# Fitting a minibinder to a Synechococcales nucleotidyltransferase

How do you cover an oily patch without stranding the polar groups around it? This site on a nucleotidyltransferase from Synechococcales mixes methionine, leucine and valine with glutamines, charged residues and exposed loop backbone. Any polar group that a binder buries gives up its water and needs a new partner.

Target sequence: MPIPSFDQFGLLPDGVHSCTLEEVEAVLAWSNKRRRLTHQLRDFISAELSPTFLPLPPLVLGGSYVTAADNPADINLVLELQHLSDQEKMQGLVLCQRVPAIFRRYRIEMTPALQRSSNDMVTYYQHLNPRKAFAMNLFHGHKKGLLRIH

Starting design, an 89-residue minibinder: MTEQELLELVKAKAEAQEESGTDDYGGMSEAEINEVLSQLVDYVGRAFTDPSVDKKVLIEALEAAKKIFRVDIARFEMADFMISVLRKQ

Predicted complex (target, then binder):
Amino acid sequence: MPIPSFDQFGLLPDGVHSCTLEEVEAVLAWSNKRRRLTHQLRDFISAELSPTFLPLPPLVLGGSYVTAADNPADINLVLELQHLSDQEKMQGLVLCQRVPAIFRRYRIEMTPALQRSSNDMVTYYQHLNPRKAFAMNLFHGHKKGLLRIH
Amino acid sequence: MTEQELLELVKAKAEAQEESGTDDYGGMSEAEINEVLSQLVDYVGRAFTDPSVDKKVLIEALEAAKKIFRVDIARFEMADFMISVLRKQ
């Protein structure tokens, strides 16, 4: 239920932690940049997802937005489609053809997850890149926690 | 662009990639790749309701796209999923 505390490296504990959008708004909006990104996230959900998906698919948030960084540039978002009907998956792919416009308007980098094997997108976002791991004195392949909005 | 024109384009790019011997997307830029995928997605989406859409041509184009994307798992799985949708029609 609650978003866990960041660890000593400013990362969420390993895992994909379930939360609500209201919890994201309460916990992750501590700077002016974060407030702007968080408002854009709500606007994106209401303007781009809700007209197409009822109920909404799960959204996995990643990148520096889900770390202790004060001023992340954007939000990485995985649209989890793997359990939806073929029709809903196709609607998700149609939306994903607008990724550059979505980034420009909302600062969201969106990626679809279509199949269980393609859930590697979520796993990819959990791994720190080697340069970042080195700078933080962590081993390569160290996993960071992510958030899943239901 | 028509389904047949899209097929011929994608096949030409798959052949160019094979001739180059590298996974260079048949020489396409990111913008060109995105345009090709956008047209394929649009045609597959229209096939649900429009019987004039040539599903066999689209499947052939998507199979060629899978060759282009063989090391790009995300795009490969998009093409593979779209083929599965067309075959269920």

The binder's helix 2 lies against target Met90, Leu93, Val94 and Gln97. Its helix 4 spans the same target helix and the loop around Leu114.

Each mutant is made from the best design so far, called the reference, and compared with it. All structures and binding changes here are computational predictions, not experimental observations.

## 1. What do Val41→Asp, Ala74→Tyr and Lys88→His do to the starting design?

Result: The mutant ranks far lower, and its placement is too uncertain to read new contacts. Val41 rests on target Leu93, Val94 and Gln97, where aspartate would probably bury a charge. Histidine, usually neutral, is also a doubtful replacement for Lys88 in its salt bridge with target Asp86.

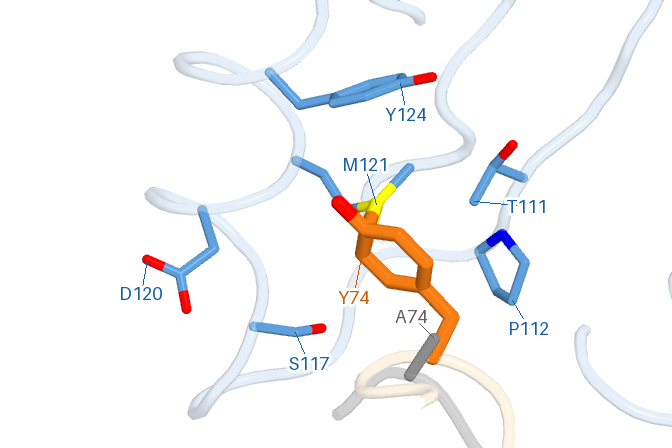
Ala74→Tyr, with the old side chain gray, the new one orange, and target residues including Met121 and Tyr124 blue. The close-ups each come from a single predicted structure, whose polar contacts are dashed; the text counts only contacts that most of the models share.

## 2. How do Leu37→Arg, Val44→Phe and Glu77→Arg fare?

Result: Predicted binding is much weaker, with no reliable arrangement of the complex. In the reference, Val44 touches target Met90, while Glu77 hydrogen-bonds to target Ser117 and the Ser118 backbone. Larger side chains may crowd both spots.

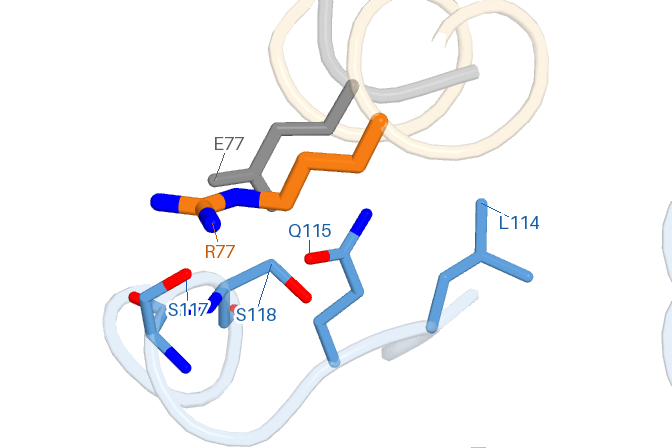
Glu77→Arg, overlaid on the reference pose, beside target Ser117 and Ser118.

## 3. What follows from Asn34→Thr, Ser38→Trp and Phe81→Tyr?

Result: This design is inferior by the score. Trp38 lies against target Val94 and Gln97 but lacks Ser38's backbone hydrogen bond. Tyr81 hydrogen-bonds to target Asp86 while giving up phenylalanine's contacts with Met90 and Leu93, plausibly a poor exchange. Thr34 stays at the fringe.

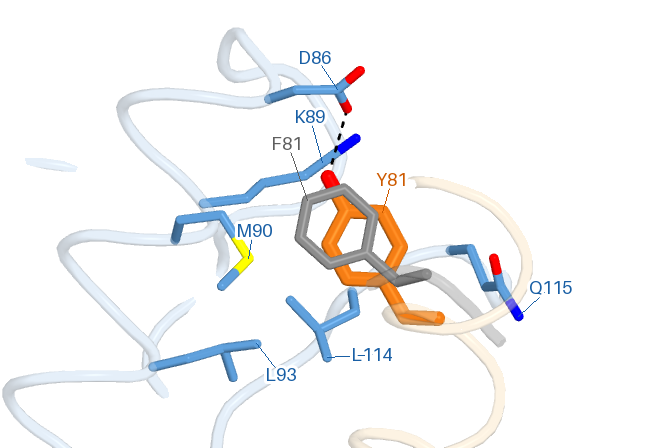
Phe81→Tyr among target Asp86, Met90, Leu93 and Leu114.

## 4. What about Met78→Leu, Phe81→Glu and Val85→Tyr?

Result: These edits are predicted to destabilize the complex greatly. No dependable structure emerges, but Phe81 normally nestles among target Asp86, Lys89, Met90, Leu93 and Leu114. Glutamate would replace that broad nonpolar contact with a negative charge near the aspartate.

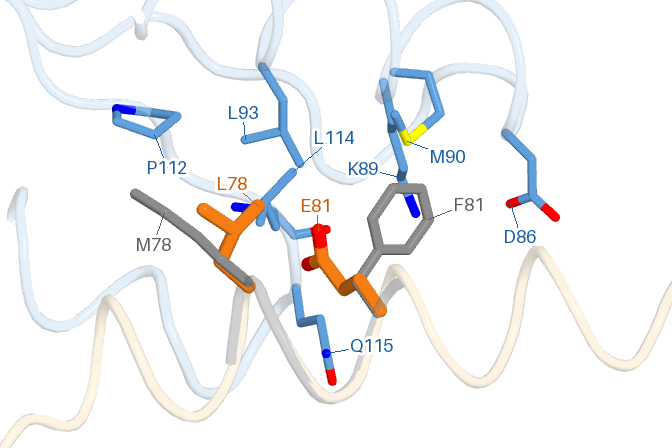
Phe81→Glu and Met78→Leu, overlaid on the reference pose, with target Met90, Leu93 and Leu114.

## 5. Where do Leu37→Trp, Phe48→Asn and Met78→Leu lead?

Result: The mutant is expected to be a much weaker binder, and its position is unresolved. Phe48 covers target Met90 in the reference, and Met78 reaches target Leu93, Pro112 and Leu114. Small, polar asparagine may leave Met90 exposed, though its effect is not isolated.

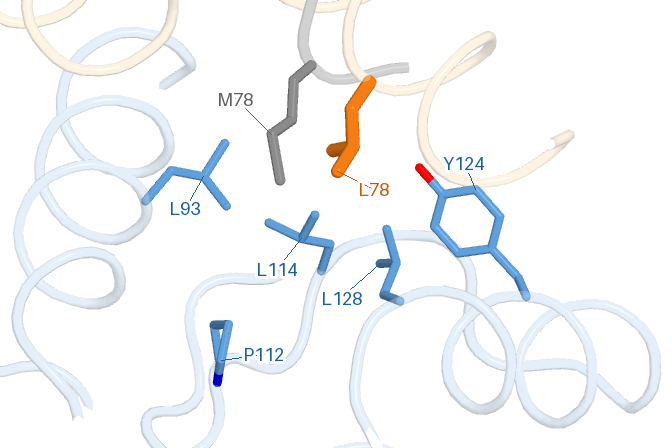
Met78→Leu near target Leu93, Pro112 and Leu114.

## 6. What happens with Leu37→Tyr, Val41→Glu and Glu77→Trp?

Result: The design ranks far below the reference and cannot be placed with confidence. Position 41 again brings an acid toward target Leu93 and Val94, which is probably costly. Tryptophan also lacks the oxygens with which Glu77 accepts hydrogen bonds.

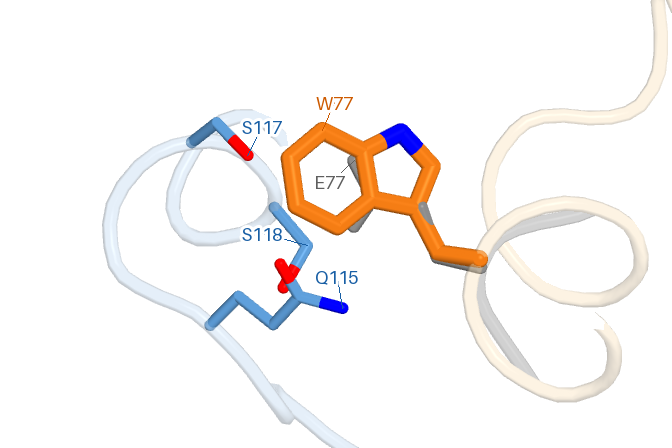
Glu77→Trp, overlaid on the reference pose, near target Gln115, Ser117 and Ser118.

## 7. How does the binder respond to Ser38→Asn, Glu77→Thr and Lys88→His?

Result: By the score, it is far inferior. The original residues make polar links to target Gln97, the Ser117 loop and Asp86, respectively. Their replacements are polar too, so reach and charge may matter, but the new geometry is too uncertain to tell.

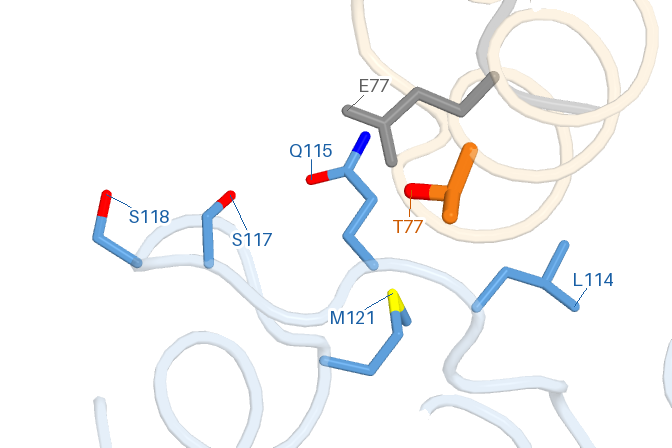
Glu77→Thr beside target Leu114, Ser117 and Ser118.

## 8. What is the effect of Ser38→Leu, Ala74→Tyr and Phe81→Arg?

Result: Predicted binding weakens sharply, leaving no trustworthy pose. Arginine would put a positive charge where Phe81 meets target Met90 and Leu93, close to the target's already positive Lys89. That is a likely liability, although the other edits may contribute.

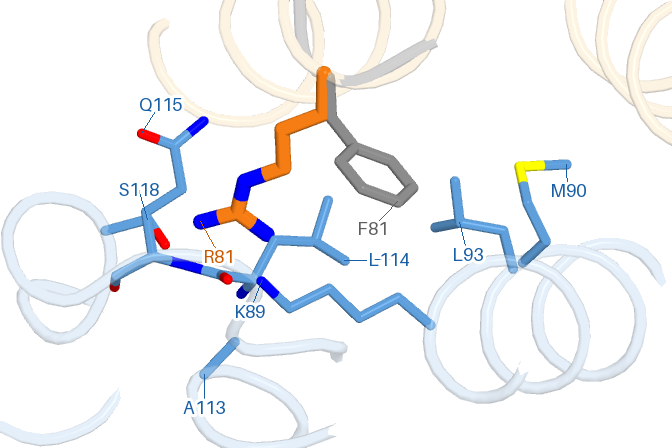
Phe81→Arg, overlaid on the reference pose, among target Lys89, Met90 and Leu93.

## 9. How do Val41→Leu, Val44→Ala and Glu77→Gln compare?

Result: The mutant ranks lower. Leu41 trades target Val94 for Met90, which the shortened Ala44 now only grazes. Gln77 hardly engages the target loop, Ser38 loses its backbone hydrogen bond, and Met78 leaves target Pro112 and Leu114. The fit seems to loosen along both helices.

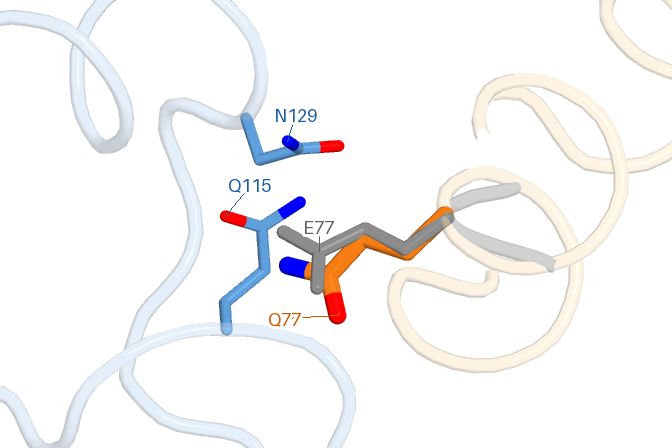
Glu77→Gln, with the old binder overlaid on the new pose, near target Gln115 and Asn129.

## 10. What comes of Ala74→Ile, Asp80→Asn and Val85→Glu?

Result: A much weaker binder is expected, with no clear docking position. Ala74 and Asp80 only brush the target in the reference, whereas Val85 sits against target Asp86. Glutamate there would bring two acids together, so repulsion is a plausible cause.

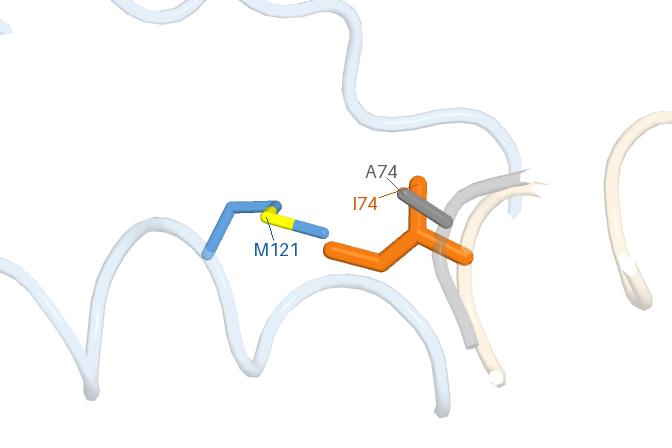
Ala74→Ile, overlaid on the reference pose, beside target Met121.

## 11. What happens with Asn34→His, Glu77→Gln and Arg87→Lys?

Result: Predicted binding is stronger, and all three edits carry forward into a new reference. Where Asn34 merely grazed target Gln97, His34 hydrogen-bonds to its backbone and rests against both it and Pro100. A ring with polar nitrogens suits this double role. Binder Ser38 also gains a hydrogen bond to Gln97.

Gln77 exchanges the serine hydrogen bonds for contact with target Gln115, while binder Lys87 makes no lasting contact. His34 looks the likeliest contributor, but it is not tested alone.

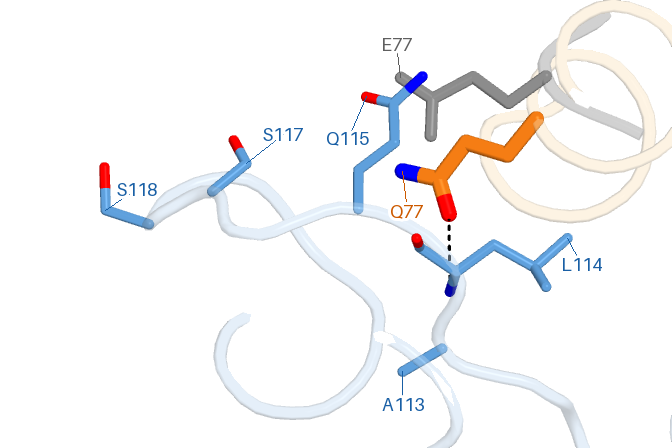
Glu77→Gln beside target Gln115, Ser117 and Ser118.

## 12. What do Glu15→Lys, His34→Asn and Met78→Ile change?

Result: This mutant is inferior to the new reference by the score. Asn34 loses histidine's contacts, consistent with a useful role for that ring. Ile78 keeps target Leu93 and Leu114 but drops Pro112, and binder Met82 shifts from target Leu93 to Met90. Position 15 stays out of the interface.

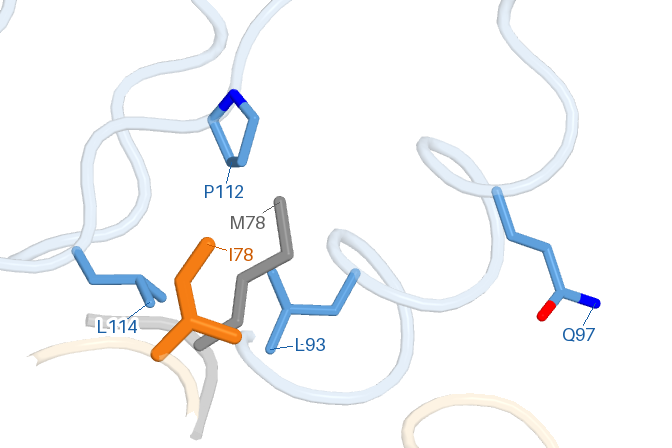
Met78→Ile among target Leu93, Gln97, Pro112 and Leu114.

## 13. How do Asp42→Gln, Gly45→Leu and Met78→Ile fare?

Result: Together they are predicted to stabilize the complex, and this mutant becomes the reference. Gln42 hydrogen-bonds to target Gln97, where the shorter aspartate had no steady partner. Leu45 covers target Met90 and Val94, apparently filling space that glycine left empty.

Ile78 touches target Leu93 and Pro112 but not Leu114. Nearby, binder Ile73 gains target Tyr124, and Gln77 bonds to the Pro112 backbone. In exchange, Ser38 loses its added hydrogen bond and Val41 leaves target Val94. Since Ile78 also appears in the lower-ranking mutant 12, its own value is unclear.

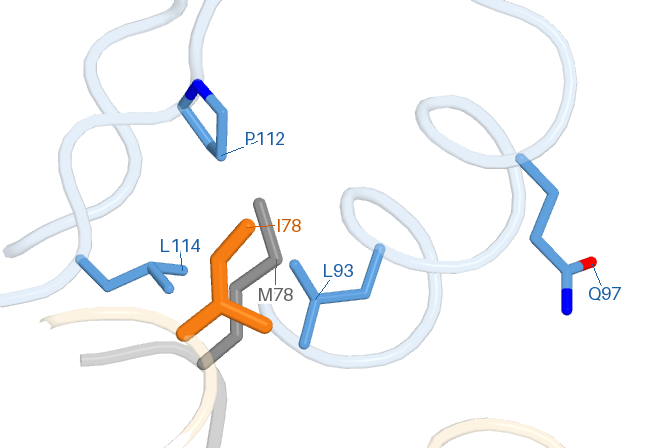
Met78→Ile with target Leu93, Gln97, Pro112 and Leu114.

## 14. What about His34→Tyr, Gln77→Thr and Phe81→Gln?

Result: The design ranks far lower, without a credible pose. Tyrosine may not reproduce His34's hydrogen bond, and threonine is probably too short for Gln77's bonds to the backbone of target Pro112 and Leu114. Gln81 would offer an amide to a largely nonpolar surface.

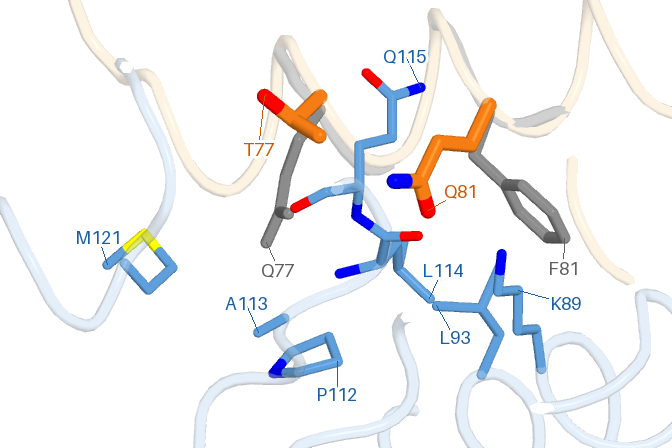
Phe81→Gln and Gln77→Thr, overlaid on the reference pose, near target Leu93, Pro112 and Leu114.

## 15. Where do Val41→Arg, Leu45→Pro and Val85→Met lead?

Result: Predicted binding is far weaker. Arg41 only skims target Leu93, which valine covered, while Pro45 loses target Val94 and may distort helix 2. Binder His34 and Ser38 both lose their hydrogen bonds to target Gln97. Met85 adds contact with target Met90, evidently too little to compensate.

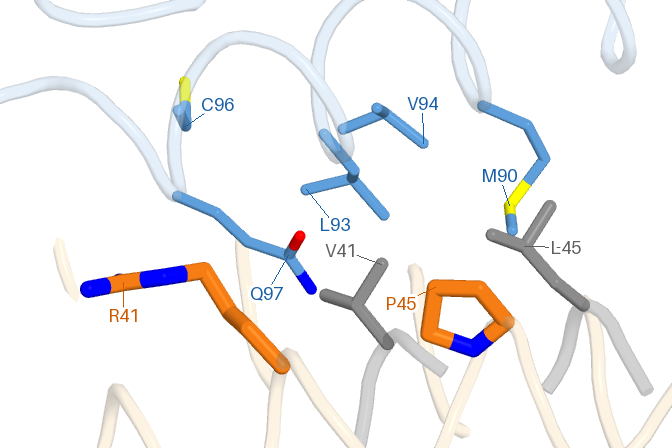
Val41→Arg and Leu45→Pro facing target Met90, Leu93, Val94 and Gln97.

## 16. What is the effect of Ile78→Leu, Asp80→Thr and Met82→Leu?

Result: The mutant is expected to be a weaker binder. Leu78 loses target Pro112, Thr80 lacks the hydrogen bond that Asp80 now makes to target Gln115, and Leu82 moves from target Leu93 to Met90. Binder Ile73 slips off target Met121 and Tyr124. A new salt bridge from binder Glu30 to target Arg131 does not appear to offset these changes.

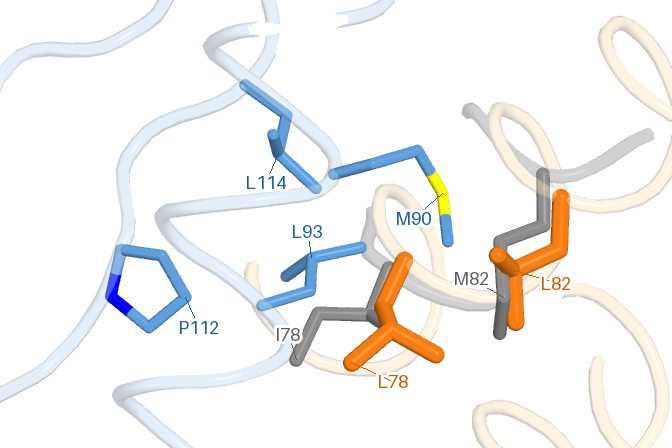
Ile78→Leu and Met82→Leu beside target Met90, Leu93 and Pro112.

## 17. What follows from Ser38→Leu, Ile73→Phe and Gln77→Ser?

Result: The score rates this design far inferior. Phe73 trades target Tyr124 for Asn119 and Asp120, and Ser77 seems too short to bond to the loop backbone. Leu38 lies against target Gln97, perhaps obstructing it, since binder His34 and Gln42 both lose their hydrogen bonds there.

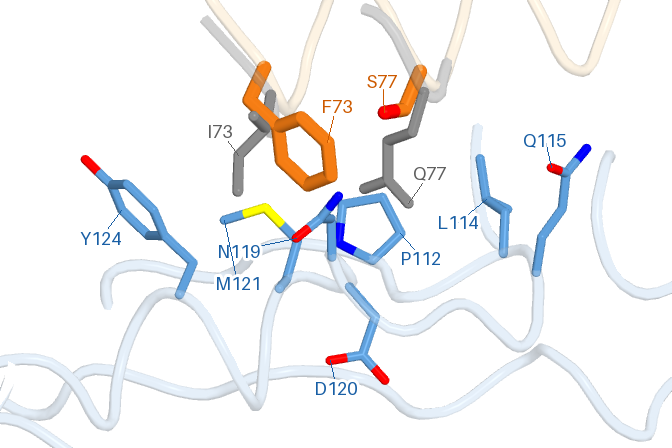
Ile73→Phe and Gln77→Ser near target Leu114, Asn119, Met121 and Tyr124.

## 18. How do His34→Lys, Phe48→Met and Gln77→Asp compare?

Result: They are predicted to destabilize the complex severely. Lys34 scarcely reaches target Pro100, although Met48 keeps contact with target Met90. Asp77 swaps glutamine's backbone bonds for a salt bridge with target Arg116, while binder Ile73 and Ala74 leave target Met121. Again, a new ion pair seems insufficient when other contacts are lost.

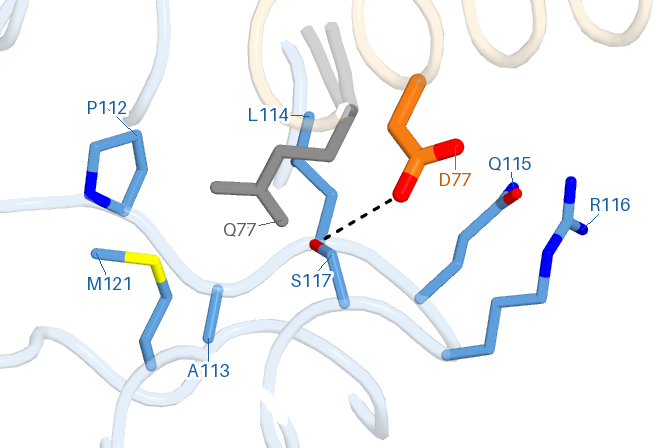
Gln77→Asp with target Pro112, Leu114 and Arg116.

## What this target wants from a binder

The best design is mutant 13, which ranks far higher than the start. It carries Asn34→His, Asp42→Gln, Gly45→Leu, Glu77→Gln, Met78→Ile and Arg87→Lys.

Final sequence: MTEQELLELVKAKAEAQEESGTDDYGGMSEAEIHEVLSQLVQYVLRAFTDPSVDKKVLIEALEAAKKIFRVDIARFQIADFMISVLKKQ

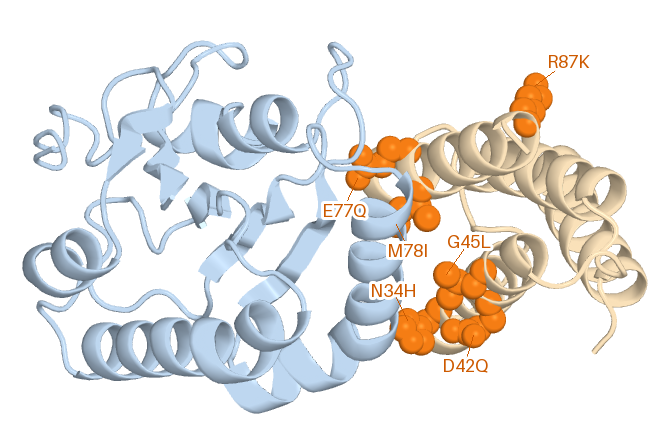
The final complex, with the target pale blue, the binder pale orange, and side chains that differ from the start as orange spheres.

The predictions favor a continuous nonpolar cover over target Met90, Leu93 and Val94. Binder Val41, Val44, Leu45 and Phe48 supply it from helix 2, and Ile78, Phe81 and Met82 from helix 4.

Around that core, they favor polar groups with suitable reach. Binder His34, Ser38 and Gln42 hydrogen-bond with target Gln97, Gln77 meets the backbone of target Pro112 and Leu114, Asp80 bonds to target Gln115, and Lys88 pairs with target Asp86. Binder Ile73 extends the packing to target Met121 and Tyr124.

Because the edits come in threes, the cautions are inferences. The predictions disfavor charge at binder position 41, polar or charged replacements for Phe81, proline at 45, larger residues at 38 and short ones at 77. They also suggest avoiding new salt bridges that come at the expense of existing packing and hydrogen bonds.